Our target is a phage tail protein from Enterobacterales, or possibly a single domain of one. The site we are looking at is a patch of helices, strands and loops, where hydrophobic side chains lie among a few charged ones.

Here is the target sequence: MNIYFYSASMNQFYPTVLLDAYRANGVLPDDIKPVDDDMALEFLGVPPEGMKRVVGSNGLPTWGMAN

The binder is an antibody Fv, and we start from these heavy and light chains: VH: EVQLVESGGGLVQPGGSLRLSCAASGFTSLSSITNWVRQAPGKGLEWVGEILTTSEYSTTHYAESVKGRFTISRDDSKNSLYLQMNSLKTEDTAVYYCARLYLELDPETGRFISKLPWGQGTTVTVSS VL: DIVMTQTPLSLSVTPGQPASISCKSSQSLSFDDGNTHLNWVLQKPGQSPQRLIYEASNRDSGVPDRFSGSGSGTDFTLKISRVEAEDVGVYYCMQTLFRATFGQGTKLEIK

A model of the two together, with the target as the first chain:
């Protein structure tokens, strides 16, 4: 179901296969949650021109203006 | 190093079933993605499906061409994964490989190094 | 799914000469940690596939330094500086960002 988790506080994706390693090294945020694979695929991709990945009001990734 | 051995291939008629095994040996990470990849005679590599395993999670994904017919499962006591293939078609004729993606910590750099061992393959022939 | 497109599909090279294989992905293979999830895999005749390059440019252990990978985003290249007879086989680019997919393969032959 979920290949990636997302942290709103870090605006970063975390691969599920690395969660144990990230936790062991103390670098896994407390707010990770699973995200749909389609969402991960979109927001790991190239941003639309003039945009960047930002945290949406629902705590999930979205595109916002770069700068 | 992790070593992978596939087994369970053979000759089966269309509509039949077969279960392939992927046995792992050597040092293994707690977390990995194991891919089933097949190669039809004279063709390229085709991803069939995967099982993602962590200490807390296990999830599977399948190529559209096999979804609903193939099922990946695991048996931790035997350090093995299985590909259950049902409703087999002649188009499923291929060599089937397992390939496991995992990460190891490099003590010299503190970075994770990707590893992707492949098994030797097991042949499935679906023919009347 | 992420589509991987290789060119050329076939390559015939005189021993000692260079070879270059291109791979393009339908979307960026970059990840948040700065790594690029592009691999190069070689299948020698009669053998199972073996990975040569991971993270676009890192050679696996035991891979000769005549093999080099480069590229980022969606455009990647595998180069062999001096082709040897043992390099024959089919080369695949393989992405591992999301549900692994392969290029069509490039068959390398010695002429």
């Amino acid at each position: 179901m979920n290949i990636y988790f997302y942290s709103a506080s870090m605006n970063q994706f975390y691969p599920t296969v690395l969660l144990d390693a990230y936790r062991a090294n103390g670098v896994l945020p407390d707010d990770i949650k699973p995200v749909d694979d389609d969402m991960a695929l979109e927001f790991l991709g190239v941003p639309p021109e003039g945009m960047k990945r930002v945290v949406g009001s629902n705590g999930l990734p979205t595109w916002g203006m770069a700068n | 190093e992790v070593q992978l051995v596939e087994s369970g291939g053979g000759l089966v008629q269309p509509g039949g079933s077969l279960r392939l095994s992927c046995a792992a040996s050597g040092f293994t990470s707690l977390s990995s993605i194991t891919n089933w990849v097949r190669q039809a005679p004279g063709k390229g590599l085709e991803w069939v499906g995967e099982i993602l395993t962590t200490s807390e999670y296990s999830t599977t994904h399948y190529a559209e061409s096999v979804k609903g017919r193939f099922t990946i499962s695991r048996d931790d006591s035997k350090n093995s994964l299985y590909l259950q293939m049902n409703s087999l078609k002649t188009e499923d004729t291929a060599v089937y490989y397992c390939a496991r993606l995992y990460l190891e910590l490099d003590p010299e750099t503190g970075r994770f190094i990707s590893k992707l061992p492949w098994g030797q393959g097991t042949t499935v022939t679906v023919s009347s | 799914d992420i589509v991987m497109t290789q060119t050329p599909l076939s390559l015939s090279v005189t021993p000692g000469q260079p070879a270059s294989i291109s791979c393009k992905s339908s979307q960026s293979l970059s990840f948040d940690d700065g790594n690029t999830h592009l691999n190069w895999v070689l299948q020698k005749p009669g053998q199972s596939p073996q990975r040569l390059i991971y993270e676009a440019s890192n050679r696996d252990s035991g891979v000769p330094d005549r093999f080099s990978g480069s590229g980022s985003g969606t455009d990647f290249t595998l180069k062999i500086s001096r082709v040897e007879a043992e390099d024959v086989g089919v080369y695949y680019c393989m992405q591992t960002l999301f549900r692994a997919t392969f290029g069509q393969g490039t068959k390398l032959e010695i002429k």

Residues are numbered sequentially along each chain, with no antibody numbering scheme. Nothing here has been tested at the bench: structures and effects on binding are all computed.

In the starting model, the heavy chain mostly covers the target helix from T16 to A21. The light chain meets target Y4, F13, P15 and R53, along with the helical residues D37, L41 and L44. A script picks the substitutions, and each design is compared with the parent sequence, meaning the best one so far.

We begin with light-chain S28G, in CDR-L1, where the serine only grazes target V46. This design ranks worse. It yields no reliable bound structure, and so faint a contact explains little, although glycine may loosen the loop.

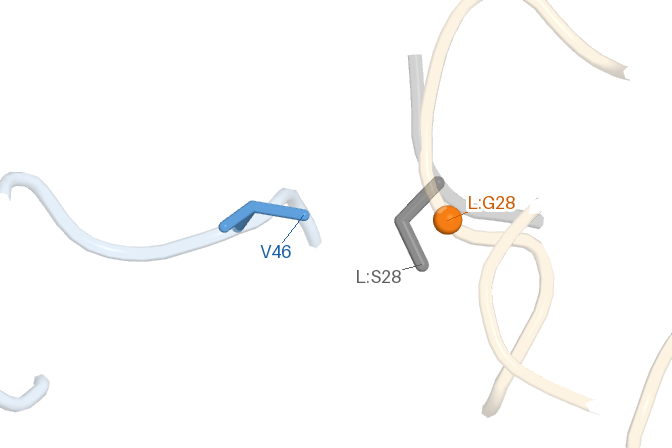
Light-chain S28G near target V46, with the old side chain in gray, the new residue in orange and the target in blue. Each close-up shows one of several predicted models, with close polar atoms joined by dashes; the description keeps to bonds found in a majority of the models.

Next comes light-chain A56V/F98L. The alanine, in CDR-L2, has no lasting contact with the target, while the phenylalanine, in CDR-L3, rests against target I3, D37 and L41. Predicted affinity is lower. The antibody's placement is uncertain; leucine may cover that surface less well, but we cannot separate its effect from the valine's.

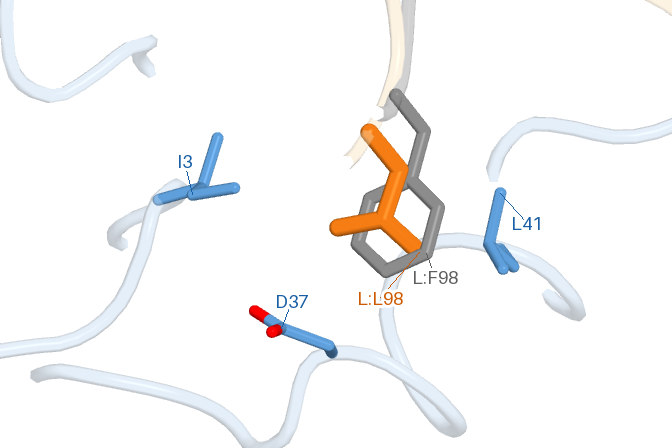
Light-chain F98L with target I3, D37 and L41.

Now take heavy-chain S31E/Y57V. The CDR-H1 serine lies against target V17 and hydrogen-bonds to its backbone and to target D20. The CDR-H2 tyrosine leans on target T16. The pair is predicted to impair binding. No dependable complex emerges, though a glutamate beside the acidic target D20 is a plausible liability.

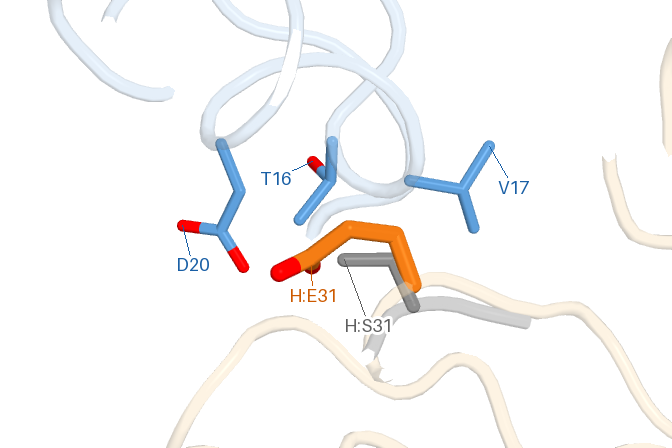
Heavy-chain S31E, laid onto the parent's pose, with target T16, V17 and D20.

Heavy-chain S31K/light-chain D32S puts the opposite charge in place of that serine. It also replaces a CDR-L1 aspartate that hydrogen-bonds to the backbone of target F13 and forms a salt bridge with target R53. The result is inferior by the score, and its binding geometry is unresolved. Lysine may be too long for the serine's spot, the lost salt bridge may matter, or both.

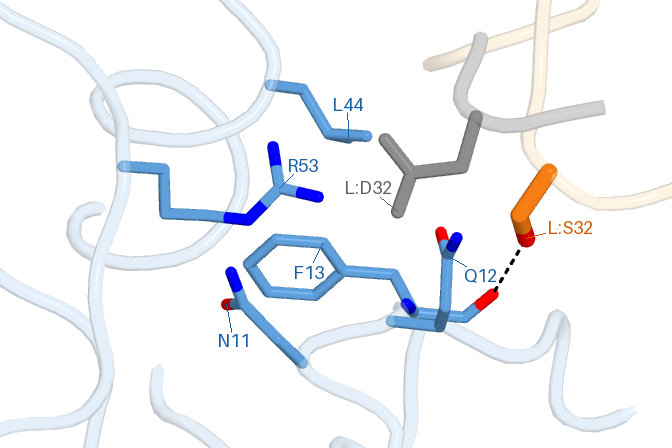
Light-chain D32S with target N11, Q12, F13, L44 and R53.

In heavy-chain T59S/light-chain D32F, the same aspartate changes together with a CDR-H2 threonine that brushes target M1 and N2. This is expected to reduce affinity. We have no trustworthy structure to inspect, but phenylalanine cannot pair with the charge of target R53, which may contribute.

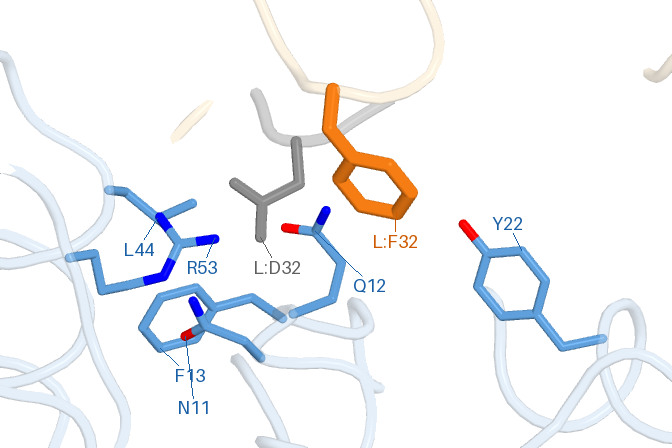
Light-chain D32F with target N11, Q12, F13, Y22, L44 and R53.

What about heavy-chain E50K/light-chain F31Y? The CDR-H2 glutamate just reaches target I3, whereas the CDR-L1 phenylalanine nestles among target Y4, F13, P15 and L44. The design ranks worse, with no settled way of docking. An added hydroxyl may fit poorly in that hydrophobic cluster, although the charge reversal could equally be responsible.

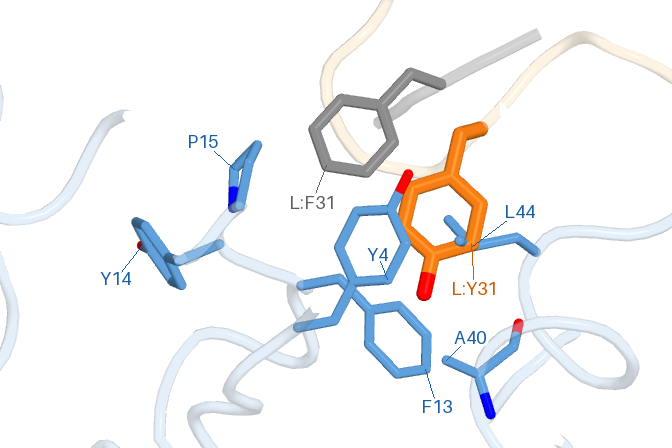
Light-chain F31Y, laid onto the parent's pose, with target Y4, F13, Y14, P15, A40 and L44.

Still working from the starting sequence, we have heavy-chain L103Y, in CDR-H3, where the leucine contacts target L18. Predicted affinity is much higher, and this becomes the parent sequence. The tyrosine spans target V17 and L18, and nearby heavy-chain F112 gains target L18 and Y22. Heavy-chain T59 also settles against target M1, while heavy-chain S31 loses its hydrogen bond to target V17 and heavy-chain L52 loses contact with that valine. The broad ring probably lets CDR-H3 cover the helix's hydrophobic face more fully.

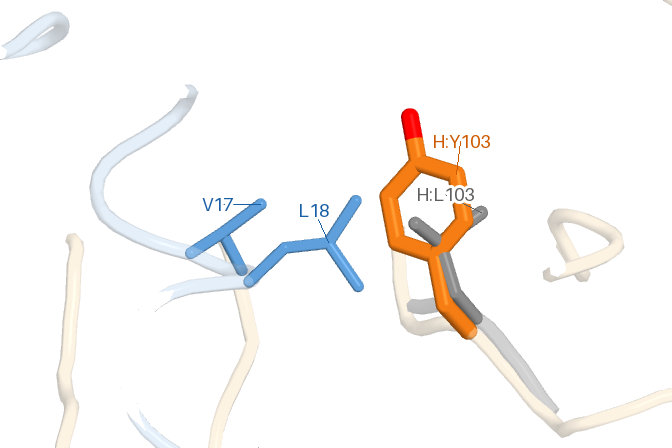
Heavy-chain L103Y with target V17 and L18.

On that background comes heavy-chain E50I/light-chain D33W. The glutamate has only its glancing contact with target I3, and the CDR-L1 aspartate has no consistent partner. This design is far inferior by the score. The isoleucine meets target M1, and the tryptophan lies against target Q12 and hydrogen-bonds to it. Among other shifts, though, light-chain F31 loses target F13 and heavy-chain H61 loses target I3. The new contacts may come at the expense of more useful ones.

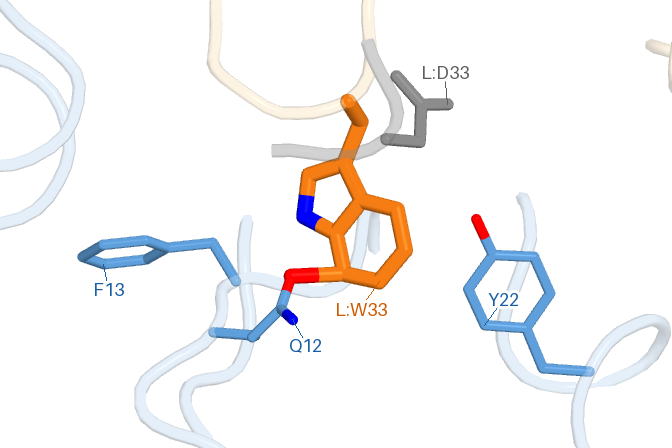
Light-chain D33W with target Q12, F13 and Y22.

Heavy-chain S31E/light-chain F31M returns to the serine beside target V17 and D20, and to the ring amid target Y4, F13, P15 and L44. It is predicted to impair binding severely. The complex cannot be modelled with confidence, so repulsion from target D20 and loss of aromatic packing both remain candidate explanations.

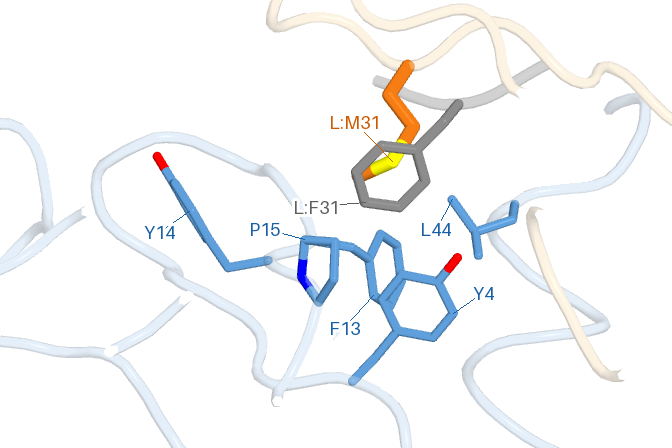
Light-chain F31M with target Y4, F13, Y14, P15 and L44.

Light-chain Q27V is a single substitution in CDR-L1. In the parent sequence, the glutamine lies along target L41 and hydrogen-bonds to its backbone. The design ranks far worse. Valine makes no sustained contact, and although a little packing is gained elsewhere, light-chain F31 and D32 both lose their contacts with target F13. The glutamine may help hold the whole loop in place.

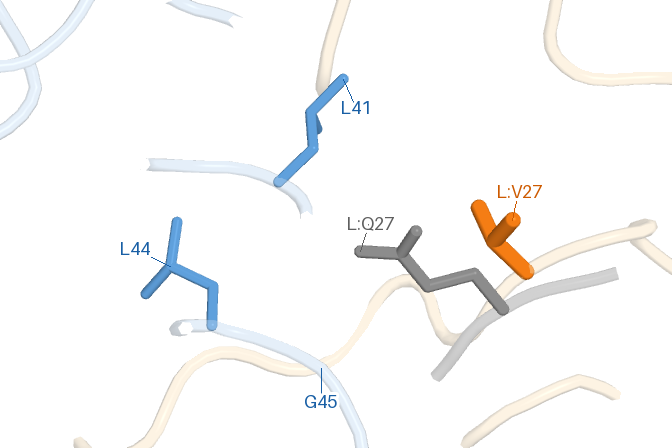
Light-chain Q27V with target L41, L44 and G45.

Over on the other chain, consider heavy-chain S32M/T54R. The CDR-H1 serine skims target V17, and the CDR-H2 threonine sits against target T16. Predicted affinity is much lower. Methionine still only skims the valine. Arginine contacts target L19 and forms a salt bridge with target D20, but it also approaches the positive target R23, and heavy-chain S31 and S55 lose their hydrogen bonds to D20. A salt bridge may be a poor trade for that network.

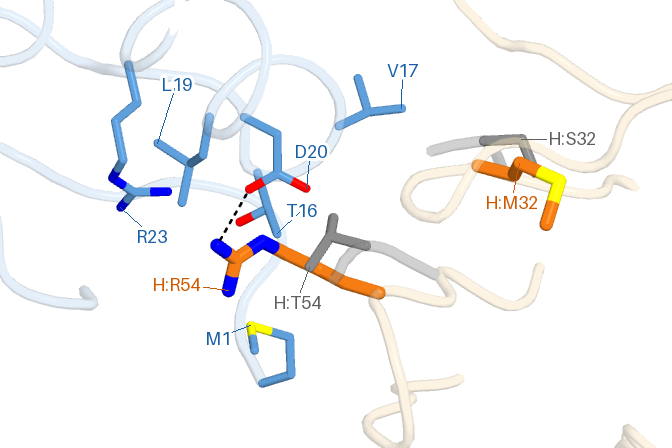
Heavy-chain S32M/T54R with target M1, T16, V17, L19, D20 and R23.

Then there is heavy-chain S55K/light-chain F98E. This CDR-H2 serine hydrogen-bonds to target D20 through both backbone and side chain, and the phenylalanine now touches target Y4, D37, A40, L41 and L44. The combination is expected to reduce affinity sharply, and it gives no convincing bound arrangement. Glutamate would bring a negative charge onto a largely hydrophobic surface beside target D37, while lysine may disrupt the close bonding to target D20.

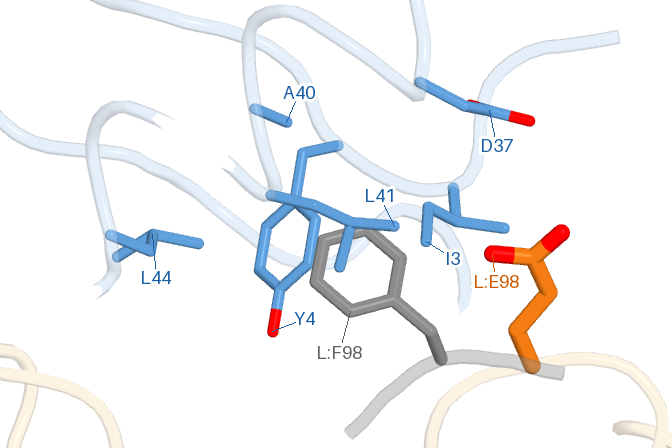
Light-chain F98E with target I3, Y4, D37, A40, L41 and L44.

With light-chain Q27L, a longer hydrophobic residue than valine replaces the glutamine bonded to target L41. By the score it is far inferior to the parent sequence. Leucine hardly reaches L41, and the other contacts are unchanged. Taken with the valine result, this suggests that the hydrogen bond from glutamine's amide is what counts.

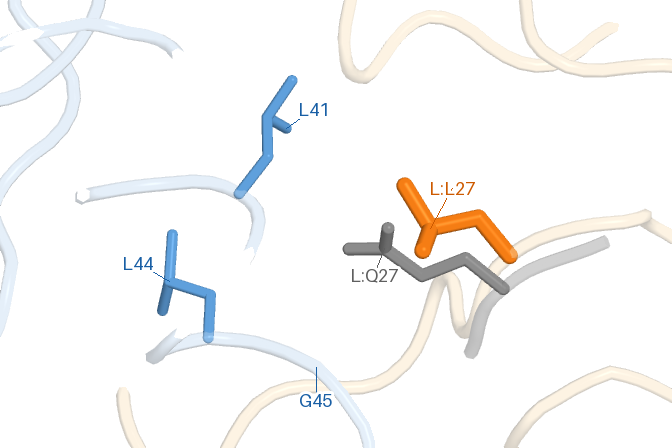
Light-chain Q27L with target L41, L44 and G45.

Staying in CDR-L1, we come to light-chain S30L/H37L. The serine grazes target L44, and the histidine has no regular contact. This design ranks better, and both substitutions join the parent sequence. Light-chain L30 still only grazes target L44, and light-chain L37 just reaches target Y4. These contacts do not explain the gain, and neither substitution can be credited alone.

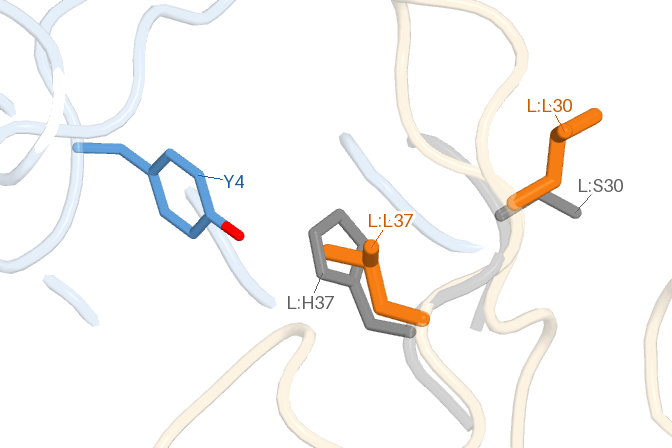
Light-chain S30L/H37L with target Y4.

Heavy-chain F112L/light-chain D32I changes the CDR-H3 ring lying across target L18, A21 and Y22, plus the aspartate that engages target F13 and R53. Predicted affinity is far lower. Leucine keeps only a light touch on target L18 and A21, and heavy-chain Y103 loses target V17. Isoleucine rests on target Q12 and F13, without the hydrogen bond or salt bridge. Either thinner coverage of the helix or the missing polar contacts could account for the drop.

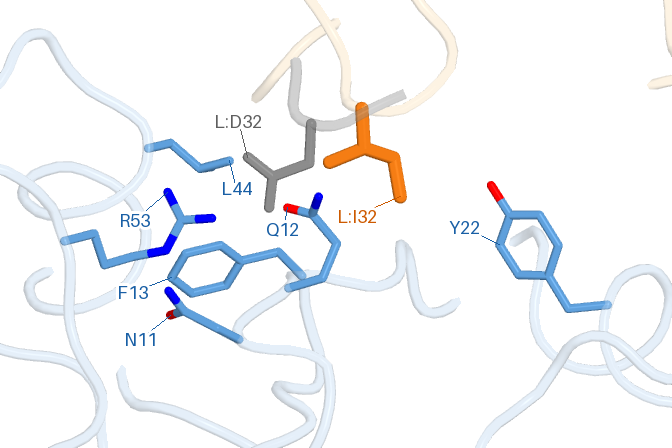
Light-chain D32I with target N11, Q12, F13, Y22, L44 and R53.

Now consider heavy-chain Y57I/light-chain F98M. In the current parent sequence, the tyrosine contacts target F5, and the phenylalanine contacts target Y4, D37 and L41. The pair is predicted to improve binding, and both are carried forward. Isoleucine keeps target F5 and adds T16, while methionine keeps the ring's partners and adds target A40. Heavy-chain H61 loses its hydrogen bond to target D37. Given the earlier designs with valine and leucine at these positions, reach and shape may matter beyond hydrophobicity, though none of these substitutions is tested alone.

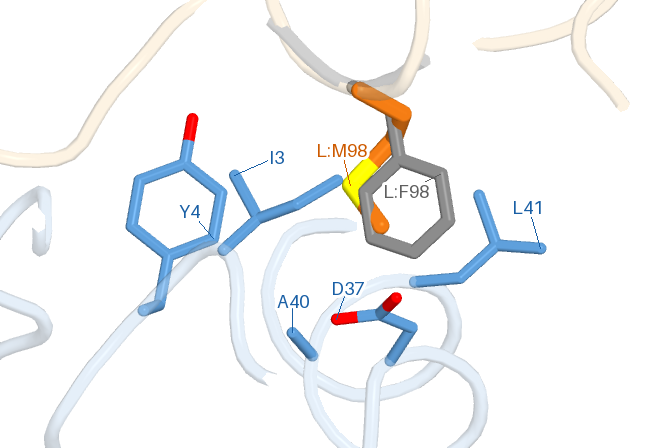
Light-chain F98M with target I3, Y4, D37, A40 and L41.

Heavy-chain S55N/light-chain F31L alters the serine bonded to target D20 and the phenylalanine among target Y4, F13, P15 and L44. It ranks worse. Asparagine preserves the hydrogen bonds to D20, but leucine retains only Y4 and L44. The lost coverage of F13 and P15 is the likelier cause, apparently outweighing gains such as a salt bridge from light-chain R99 to target D37.

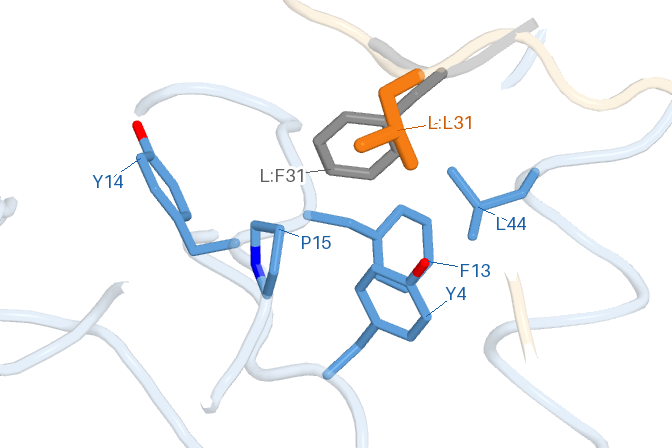
Light-chain F31L with target Y4, F13, Y14, P15 and L44.

The best design overall therefore carries heavy-chain Y57I/L103Y and light-chain S30L/H37L/F98M. It ranks far better than the start, and its interface is predicted with confidence.

Here is its sequence: VH: EVQLVESGGGLVQPGGSLRLSCAASGFTSLSSITNWVRQAPGKGLEWVGEILTTSEISTTHYAESVKGRFTISRDDSKNSLYLQMNSLKTEDTAVYYCARLYYELDPETGRFISKLPWGQGTTVTVSS VL: DIVMTQTPLSLSVTPGQPASISCKSSQSLLFDDGNTLLNWVLQKPGQSPQRLIYEASNRDSGVPDRFSGSGSGTDFTLKISRVEAEDVGVYYCMQTLMRATFGQGTKLEIK

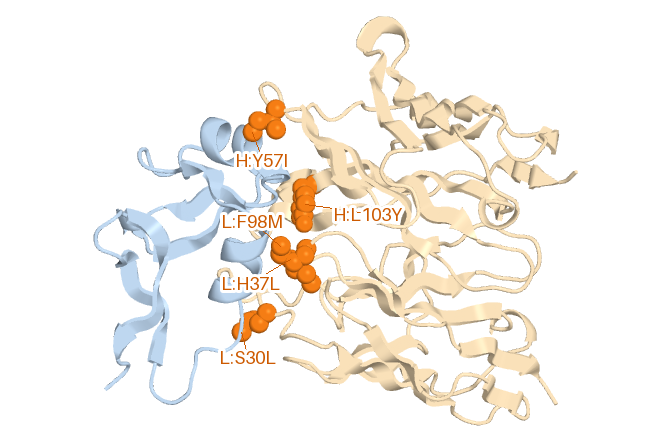
The whole final complex, with the target in pale blue, the binder in pale orange and side chains that differ from the start as orange spheres.

So what does this target want from a binder? The predictions favor aromatic rings on two hydrophobic patches: heavy-chain Y103 and F112 over target V17, L18, A21 and Y22, and light-chain F31 among target Y4, F13, P15 and L44. Of these, only the tyrosine's benefit is shown in isolation. They also favor heavy-chain isoleucine 57 against target F5 and T16, paired with light-chain methionine 98 against target Y4, A40 and L41. The leucines at light-chain 30 and 37 are favored as a pair, for unclear reasons.

Around that packing, the preferred designs keep specific polar partners: light-chain Q27 for the backbone of target L41, light-chain D32 for target F13 and R53, and the small, neutral heavy-chain S31 and S55 for target D20. The predictions argue against long charged side chains near target D20, an acid near target D37, hydrophobic replacements for light-chain Q27 or D32, and bulky additions that gain a peripheral contact while displacing central ones.